The target is a bacterial NIPSNAP domain-containing protein.

Target sequence: MISQLRIYTINKGQMGSWLKVFNEDLRPQLAEHGITVDGTWVDTENERFIWVRSFEDQADLEKKESAFYGSDKWLAGVDHVRGHLARRDITVINPVQA

Starting minibinder sequence: GKEGRERKFQAILRRAKASDQMDDYIEAIHLIKKVAASEREAVEFAVEFLQKLRDDVGVSEEDLGSLLRQWREIFGLSDESVRDILRRVLGQ

Predicted complex (target, then binder):
Amino acid sequence: MISQLRIYTINKGQMGSWLKVFNEDLRPQLAEHGITVDGTWVDTENERFIWVRSFEDQADLEKKESAFYGSDKWLAGVDHVRGHLARRDITVINPVQA
Amino acid sequence: GKEGRERKFQAILRRAKASDQMDDYIEAIHLIKKVAASEREAVEFAVEFLQKLRDDVGVSEEDLGSLLRQWREIFGLSDESVRDILRRVLGQ
Repeated sequence: MISQLRIYTINKGQMGSWLKVFNEDLRPQLAEHGITVDGTWVDTENERFIWVRSFEDQADLEKKESAFYGSDKWLAGVDHVRGHLARRDITVINPVQA
Repeated sequence: GKEGRERKFQAILRRAKASDQMDDYIEAIHLIKKVAASEREAVEFAVEFLQKLRDDVGVSEEDLGSLLRQWREIFGLSDESVRDILRRVLGQ
């Protein structure tokens, strides 16, 4: 299993709107492409949205992202989604056994 | 025409180079698919796209390899085309 830690800096005043877009538009599209959302968080300053999504392996990631980023729904809405974001910081992460 | 397709490709490449995100590079490949008129042209676009990401952005060899596999998937490239791109971009 491989995961992506995604830290999005949200435009000032847009966290509420962002959460609506994420939960109503992005999360259903991720589910349609079989991309697991492991968790979502907002920092204590209410400035960053932090989330983790996961894939079975690198090949699964490549196949699912290729399909997702080329999908009609994503391409029609991507400007609106990214219009909430001042910055995206994405790090590939691996699970640590507890 | 060919010159028009080249201009569209260069615009897509310029926008992709402004990003350090794999998400944006994958989206760019889909846009380039709508521009390329043949597999030969797709190969030439892929080589330049990957070389410029390597040279101008500093995209790692691992990520370039992943992008090439996505070029293959998105375009349905032949094995010969994939080997040609790999050789010209990564020296393999």

Every structure and effect described here comes from computational prediction of the complex, not from measurement.

The starting design is the first template, and its Gln70, in helix 4, rests against target Glu62. What does Gln70Leu do?

The predicted effect is positive, and this variant becomes the template. Leu70 only grazes target Ser66, but in binder helix 2, Glu27 settles against target Trp74 and Leu75, and His30 gains a hydrogen bond to target Ser66. Some contacts go, including the salt bridge from binder Asp23 to target Arg88. The benefit may come from this resettling more than from the leucine's own contact.

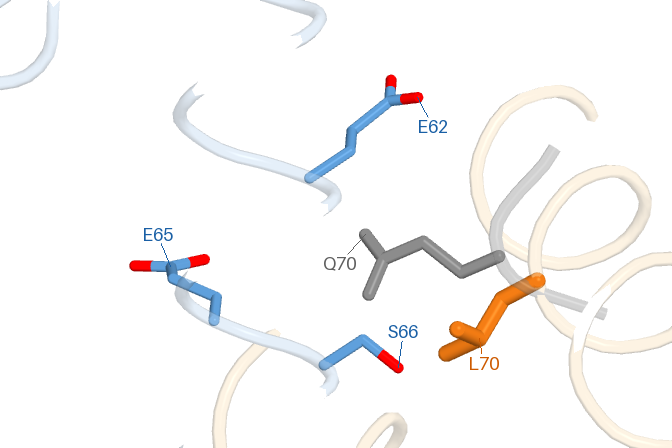
Gln70Leu, with the old side chain in gray, the new one in orange, and target Glu62, Glu65 and Ser66 in blue. Each close-up shows one of several predicted models, with close polar atoms joined by dashes; some don't hold up in repeat predictions, and the text doesn't count them.

A turn along helix 4, binder Ile74 now just brushes target Ser66. How does Ile74Val fare?

This substitution has a positive predicted effect and is carried forward. Valine, shorter by one carbon, makes the same faint contact, so the contacts do not explain the gain.

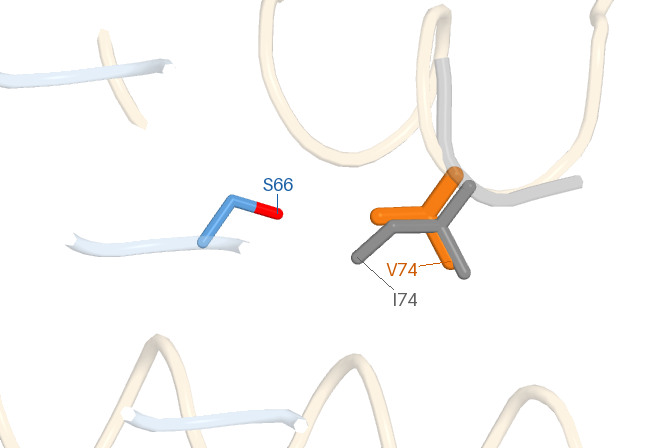
Ile74Val beside target Ser66.

Binder Leu70 lightly touches target Ser66, while binder Glu73 in helix 4 and Leu86 in helix 5 have no lasting contact with the target. What follows from Leu70Gln/Glu73Met/Leu86Ala?

Together their predicted effect is positive, and all three enter the template. The restored Gln70 hydrogen-bonds to the backbone of target Glu62 and to target Ser66, against which it also packs. Met73 lies against target Lys63 and Ser66, Ala86 stays out of contact, and the binder's own Ser66 gains a hydrogen bond to target Glu62. Methionine plausibly adds packing while removing a negative charge near that glutamate, but no single substitution can be credited.

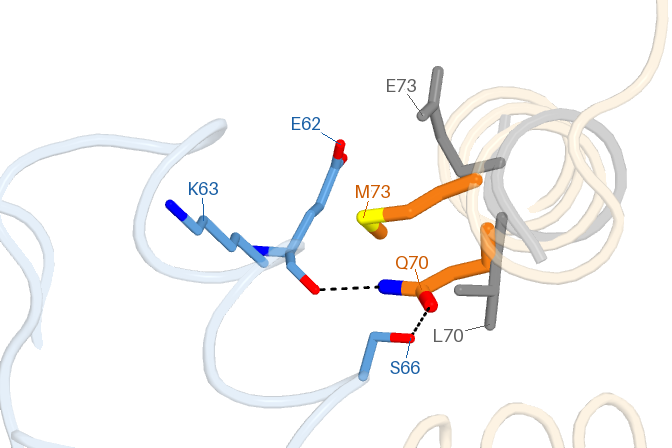
Leu70Gln/Glu73Met with target Glu62, Lys63 and Ser66.

Binder Arg69, also in helix 4, forms a salt bridge with target Glu62. What happens with Arg69Asn?

The predicted effect is negative, so the template keeps arginine. Asn69 still hydrogen-bonds to target Glu62, while binder Met73 trades its contact with target Ser66 for one with Glu62. A short, neutral amide is probably a poorer partner for the carboxylate than a long, positively charged side chain.

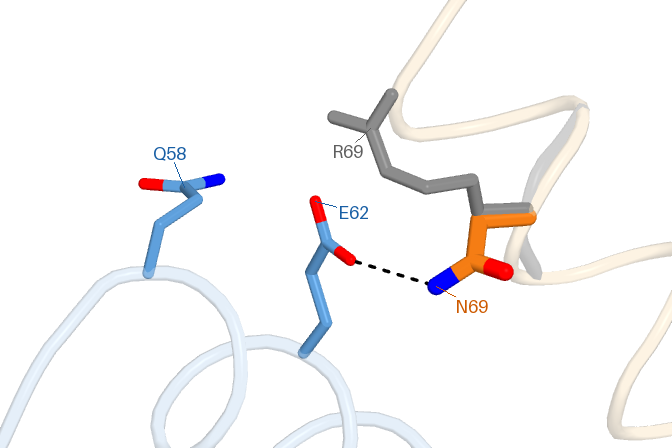
Arg69Asn with target Gln58 and Glu62.

In helix 2, binder Glu27 lies against target Tyr69, Trp74 and Leu75, hydrogen-bonds to that tryptophan and forms a salt bridge with target Arg82. What is the result of Glu27Thr?

It is negative in the prediction, and Glu27 stays. Thr27 keeps a hydrogen bond to target Trp74 but loses the packing and the salt bridge. Binder Asp23 picks up target Arg82, apparently without making up the difference. Threonine likely lacks the reach and charge that suit this site.

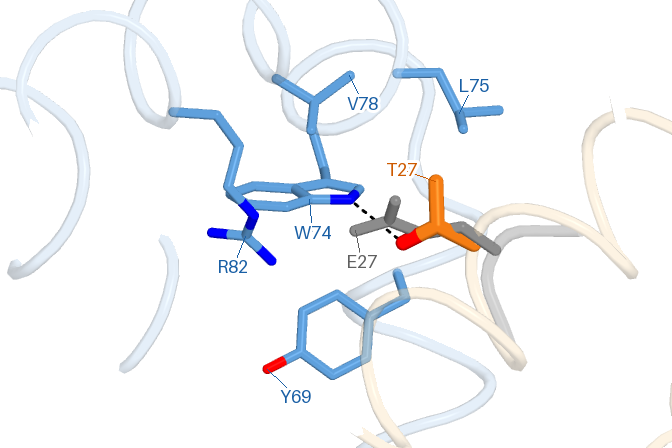
Glu27Thr among target Tyr69, Trp74, Leu75, Val78 and Arg82.

Farther along helix 2, binder Lys34 makes a salt bridge with target Asp72. How does Lys34Asn compare with the template?

The predicted effect is neutral, and the substitution is not adopted. Asn34 has no stable contact with the target, so the salt bridge seems to contribute little. That is common for ion pairs at the edge of an interface, where water competes for both charges.

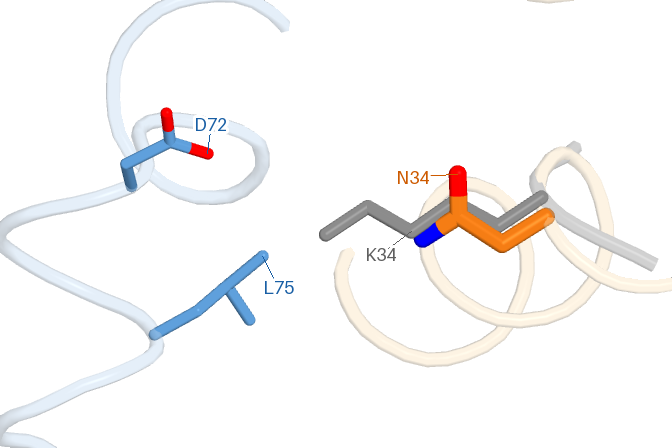
Lys34Asn with target Asp72 and Leu75.

Binder Gln70 hydrogen-bonds to the backbone of target Glu62, and both bonds to and rests against target Ser66. What does Gln70Met bring?

A negative predicted effect leaves glutamine in the template. Met70 contacts both target residues without those hydrogen bonds, and target Ser66 also loses a hydrogen bond with binder His30 and its packing with binder Met73. Disruption of this network may be the cost. Since leucine outperformed glutamine in the starting design, any preference for a polar residue here probably depends on its neighbours or on side-chain shape.

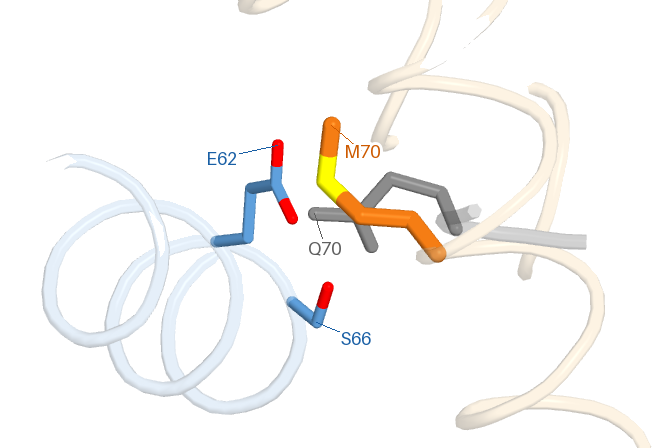
Gln70Met with target Glu62 and Ser66.

Binder Ala11, in helix 1, makes no sustained contact with the target. What comes of Ala11Lys?

The prediction is essentially unchanged, and the template keeps alanine. Lys11 finds no target partner either, which presumably explains why the added length and charge matter so little.

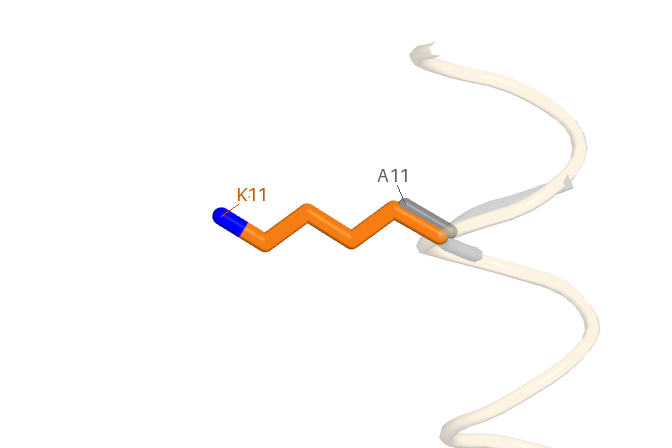
Ala11Lys, with no target residue near enough to draw.

Binder Glu27 pairs with target Arg82, hydrogen-bonds to target Trp74 and nestles among that residue, Tyr69 and Leu75. How does Glu27Tyr turn out?

Here the predicted effect is strongly negative, and the variant is set aside. Tyr27 leans on target Leu75 and Val78 but makes neither the salt bridge nor the hydrogen bond, and binder Ile26 loses its packing against target Glu65. Nonpolar contact from a bulky ring appears unable to replace glutamate's polar interactions.

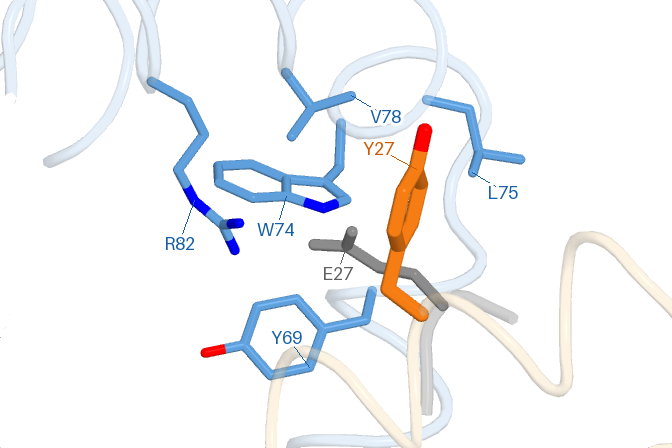
Glu27Tyr among target Tyr69, Trp74, Leu75, Val78 and Arg82.

Near the start of helix 1, binder Gly4 has no regular partner on the target. What effect does Gly4Glu have?

Its predicted effect is neutral, so glycine remains. Glu4 does not engage the target either. Glutamate generally suits a helix better than glycine, but any such advantage does not seem to reach the interface.

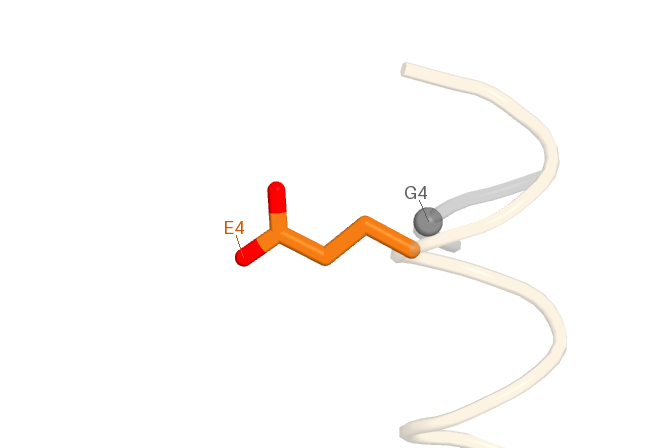
Gly4Glu, with no target residue close enough to be shown.

Binder Leu31, in helix 2, makes only glancing contact with target Leu75. Where does Leu31Val stand?

It comes out about level with the template in the prediction and is not kept. Val31 skims target Leu75 much as leucine does, suggesting that this contact is too marginal for the difference in size to count.

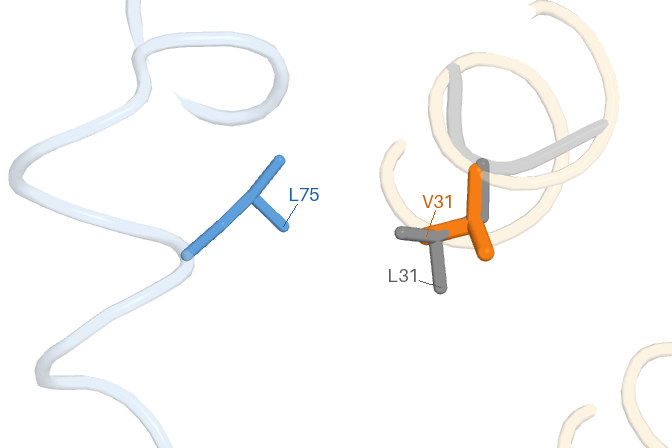
Leu31Val beside target Leu75.

The binder's Ser66, in helix 4, hydrogen-bonds to target Glu62. What happens with Ser66Tyr?

The predicted effect is neutral, and serine stays in the template. Tyr66 lies against target Leu61 and Glu62 and hydrogen-bonds to target Glu65. Meanwhile, binder Gln21 loses its packing with target Ile90, and binder Met73 shifts from target Ser66 to Glu62. The gains and losses may cancel, so a side chain that touches more of the target need not improve the design.

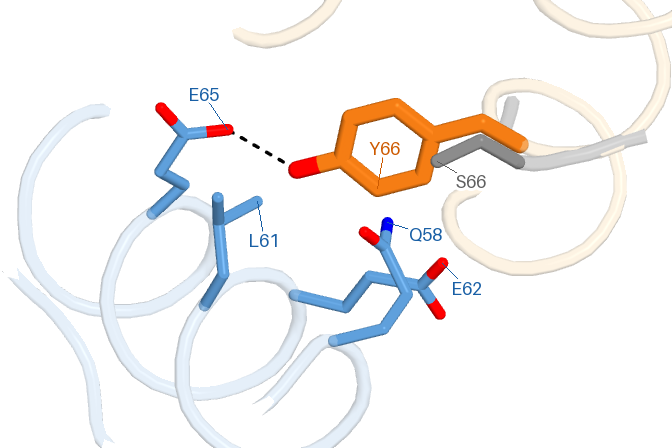
Binder Ser66Tyr with target Gln58, Leu61, Glu62 and Glu65.

Binder Arg69 pairs its charge with target Glu62. What does Arg69Tyr do?

This substitution has a large negative predicted effect and is dropped. The new tyrosine rests against target Glu62 but cannot form a salt bridge. Packing is also lost between binder Ile26 and target Glu65, binder Gln70 and target Ser66, and binder Met73 and target Lys63. The charge pair may therefore help seat both contacting helices.

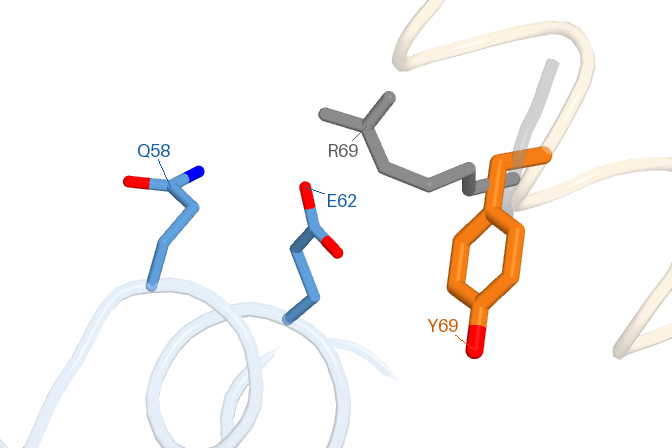
Binder Arg69Tyr with target Gln58 and Glu62.

What is the outcome of Glu27Trp, at the binder position that contacts target Tyr69, Trp74, Leu75 and Arg82?

The predicted effect is strongly negative, leaving the template as it is. Trp27 sits against target Trp74 and Val78 without glutamate's hydrogen bond or salt bridge, and the salt bridge between binder Arg15 and target Asp79 disappears too. As with tyrosine, aromatic surface seems a poor exchange for a well-placed carboxylate.

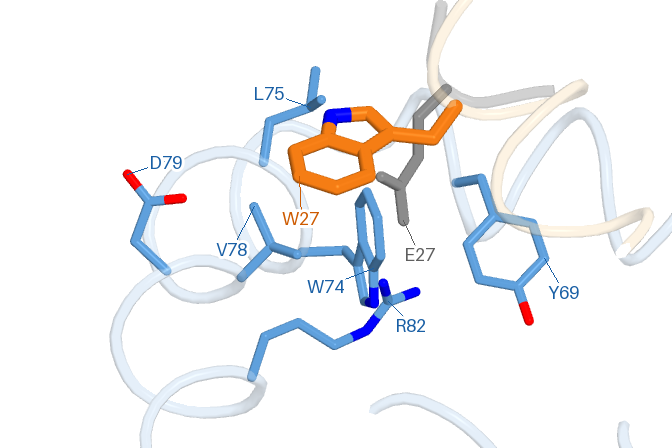
Glu27Trp among target Tyr69, Trp74, Leu75, Val78, Asp79 and Arg82.

How does Glu27Asn fare, placing an amide where the binder's glutamate bonds to target Trp74 and Arg82 and touches target Tyr69 and Leu75?

Its predicted effect is also strongly negative, and glutamate is retained. Asn27 hydrogen-bonds to target Trp74 but gives up the salt bridge and the packing, while binder Ile26 and Gln70 lose packing of their own. That hydrogen bond alone seems insufficient, as it does with threonine. The contacts do not establish why asparagine costs more, though the losses at other positions may contribute.

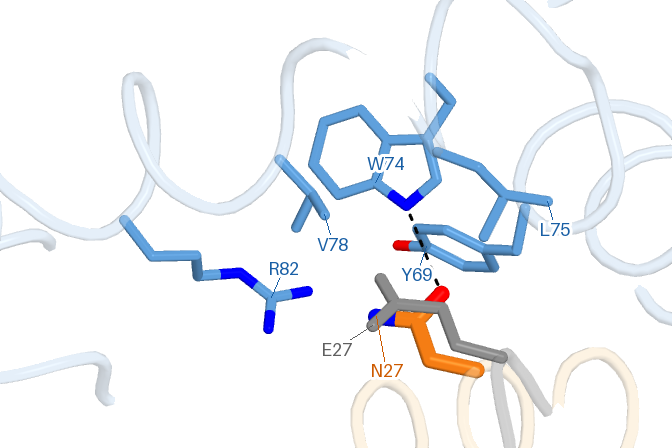
Glu27Asn among target Tyr69, Trp74, Leu75, Val78 and Arg82.

What results from Arg69His, at the binder position that forms a salt bridge with target Glu62?

The prediction shows a large negative effect, and arginine stays. His69 scarcely reaches target Glu62, and binder Ser66 loses its hydrogen bond to that residue. Binder Gln21 and Ile26 also stop packing against target Ile90 and Glu65, respectively. Histidine is shorter than arginine and mostly uncharged at neutral pH, so like asparagine and tyrosine it probably cannot supply the same charged anchor.

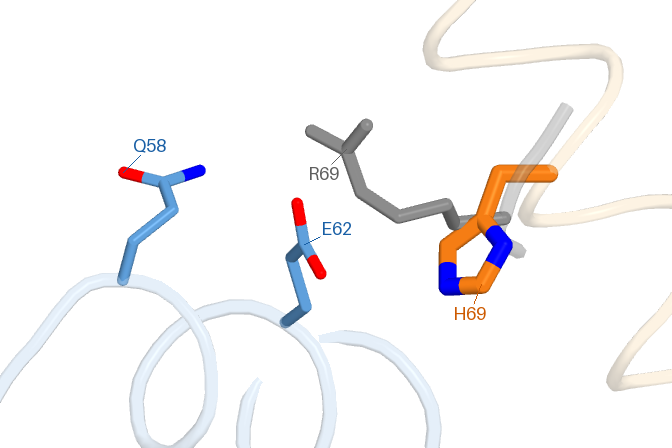
Arg69His with target Gln58 and Glu62.

The best design overall is the template produced by Leu70Gln/Glu73Met/Leu86Ala. Because position 70 returns to glutamine, it differs from the start by Glu73Met/Ile74Val/Leu86Ala. The combined predicted effect is strongly positive, and the interface is modelled with confidence.

Final sequence: GKEGRERKFQAILRRAKASDQMDDYIEAIHLIKKVAASEREAVEFAVEFLQKLRDDVGVSEEDLGSLLRQWRMVFGLSDESVRDIARRVLGQ

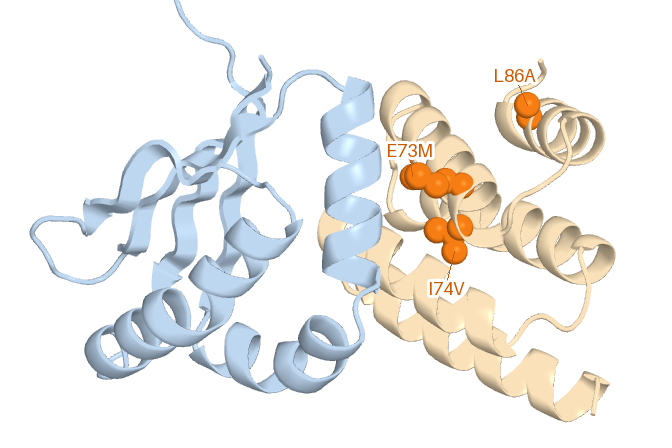
The final complex, with the target in pale blue, the binder in pale orange and the side chains that differ from the start as orange spheres.

Against this target, the predictions favor a charged anchor on each of binder helices 2 and 4. Position 27 calls for glutamate, which reaches target Arg82 and Trp74 while lying against target Tyr69 and Leu75. Position 69 calls for arginine, paired with target Glu62. Nearby, the favored binder combination is a hydrogen-bonding Gln70, a flexible, nonpolar Met73 and a compact Val74, gathered around target Ser66. Binder Asp23 and Asp24 also pair with target arginines, and binder Ile26 and His30 add packing, although no variant tests them directly.

The predictions are indifferent to the substitutions tried at binder positions 4, 11, 31, 34 and 66. They argue against methionine at position 70 in this setting and, above all, against replacing either anchor with an uncharged side chain, whether small and polar or large and aromatic.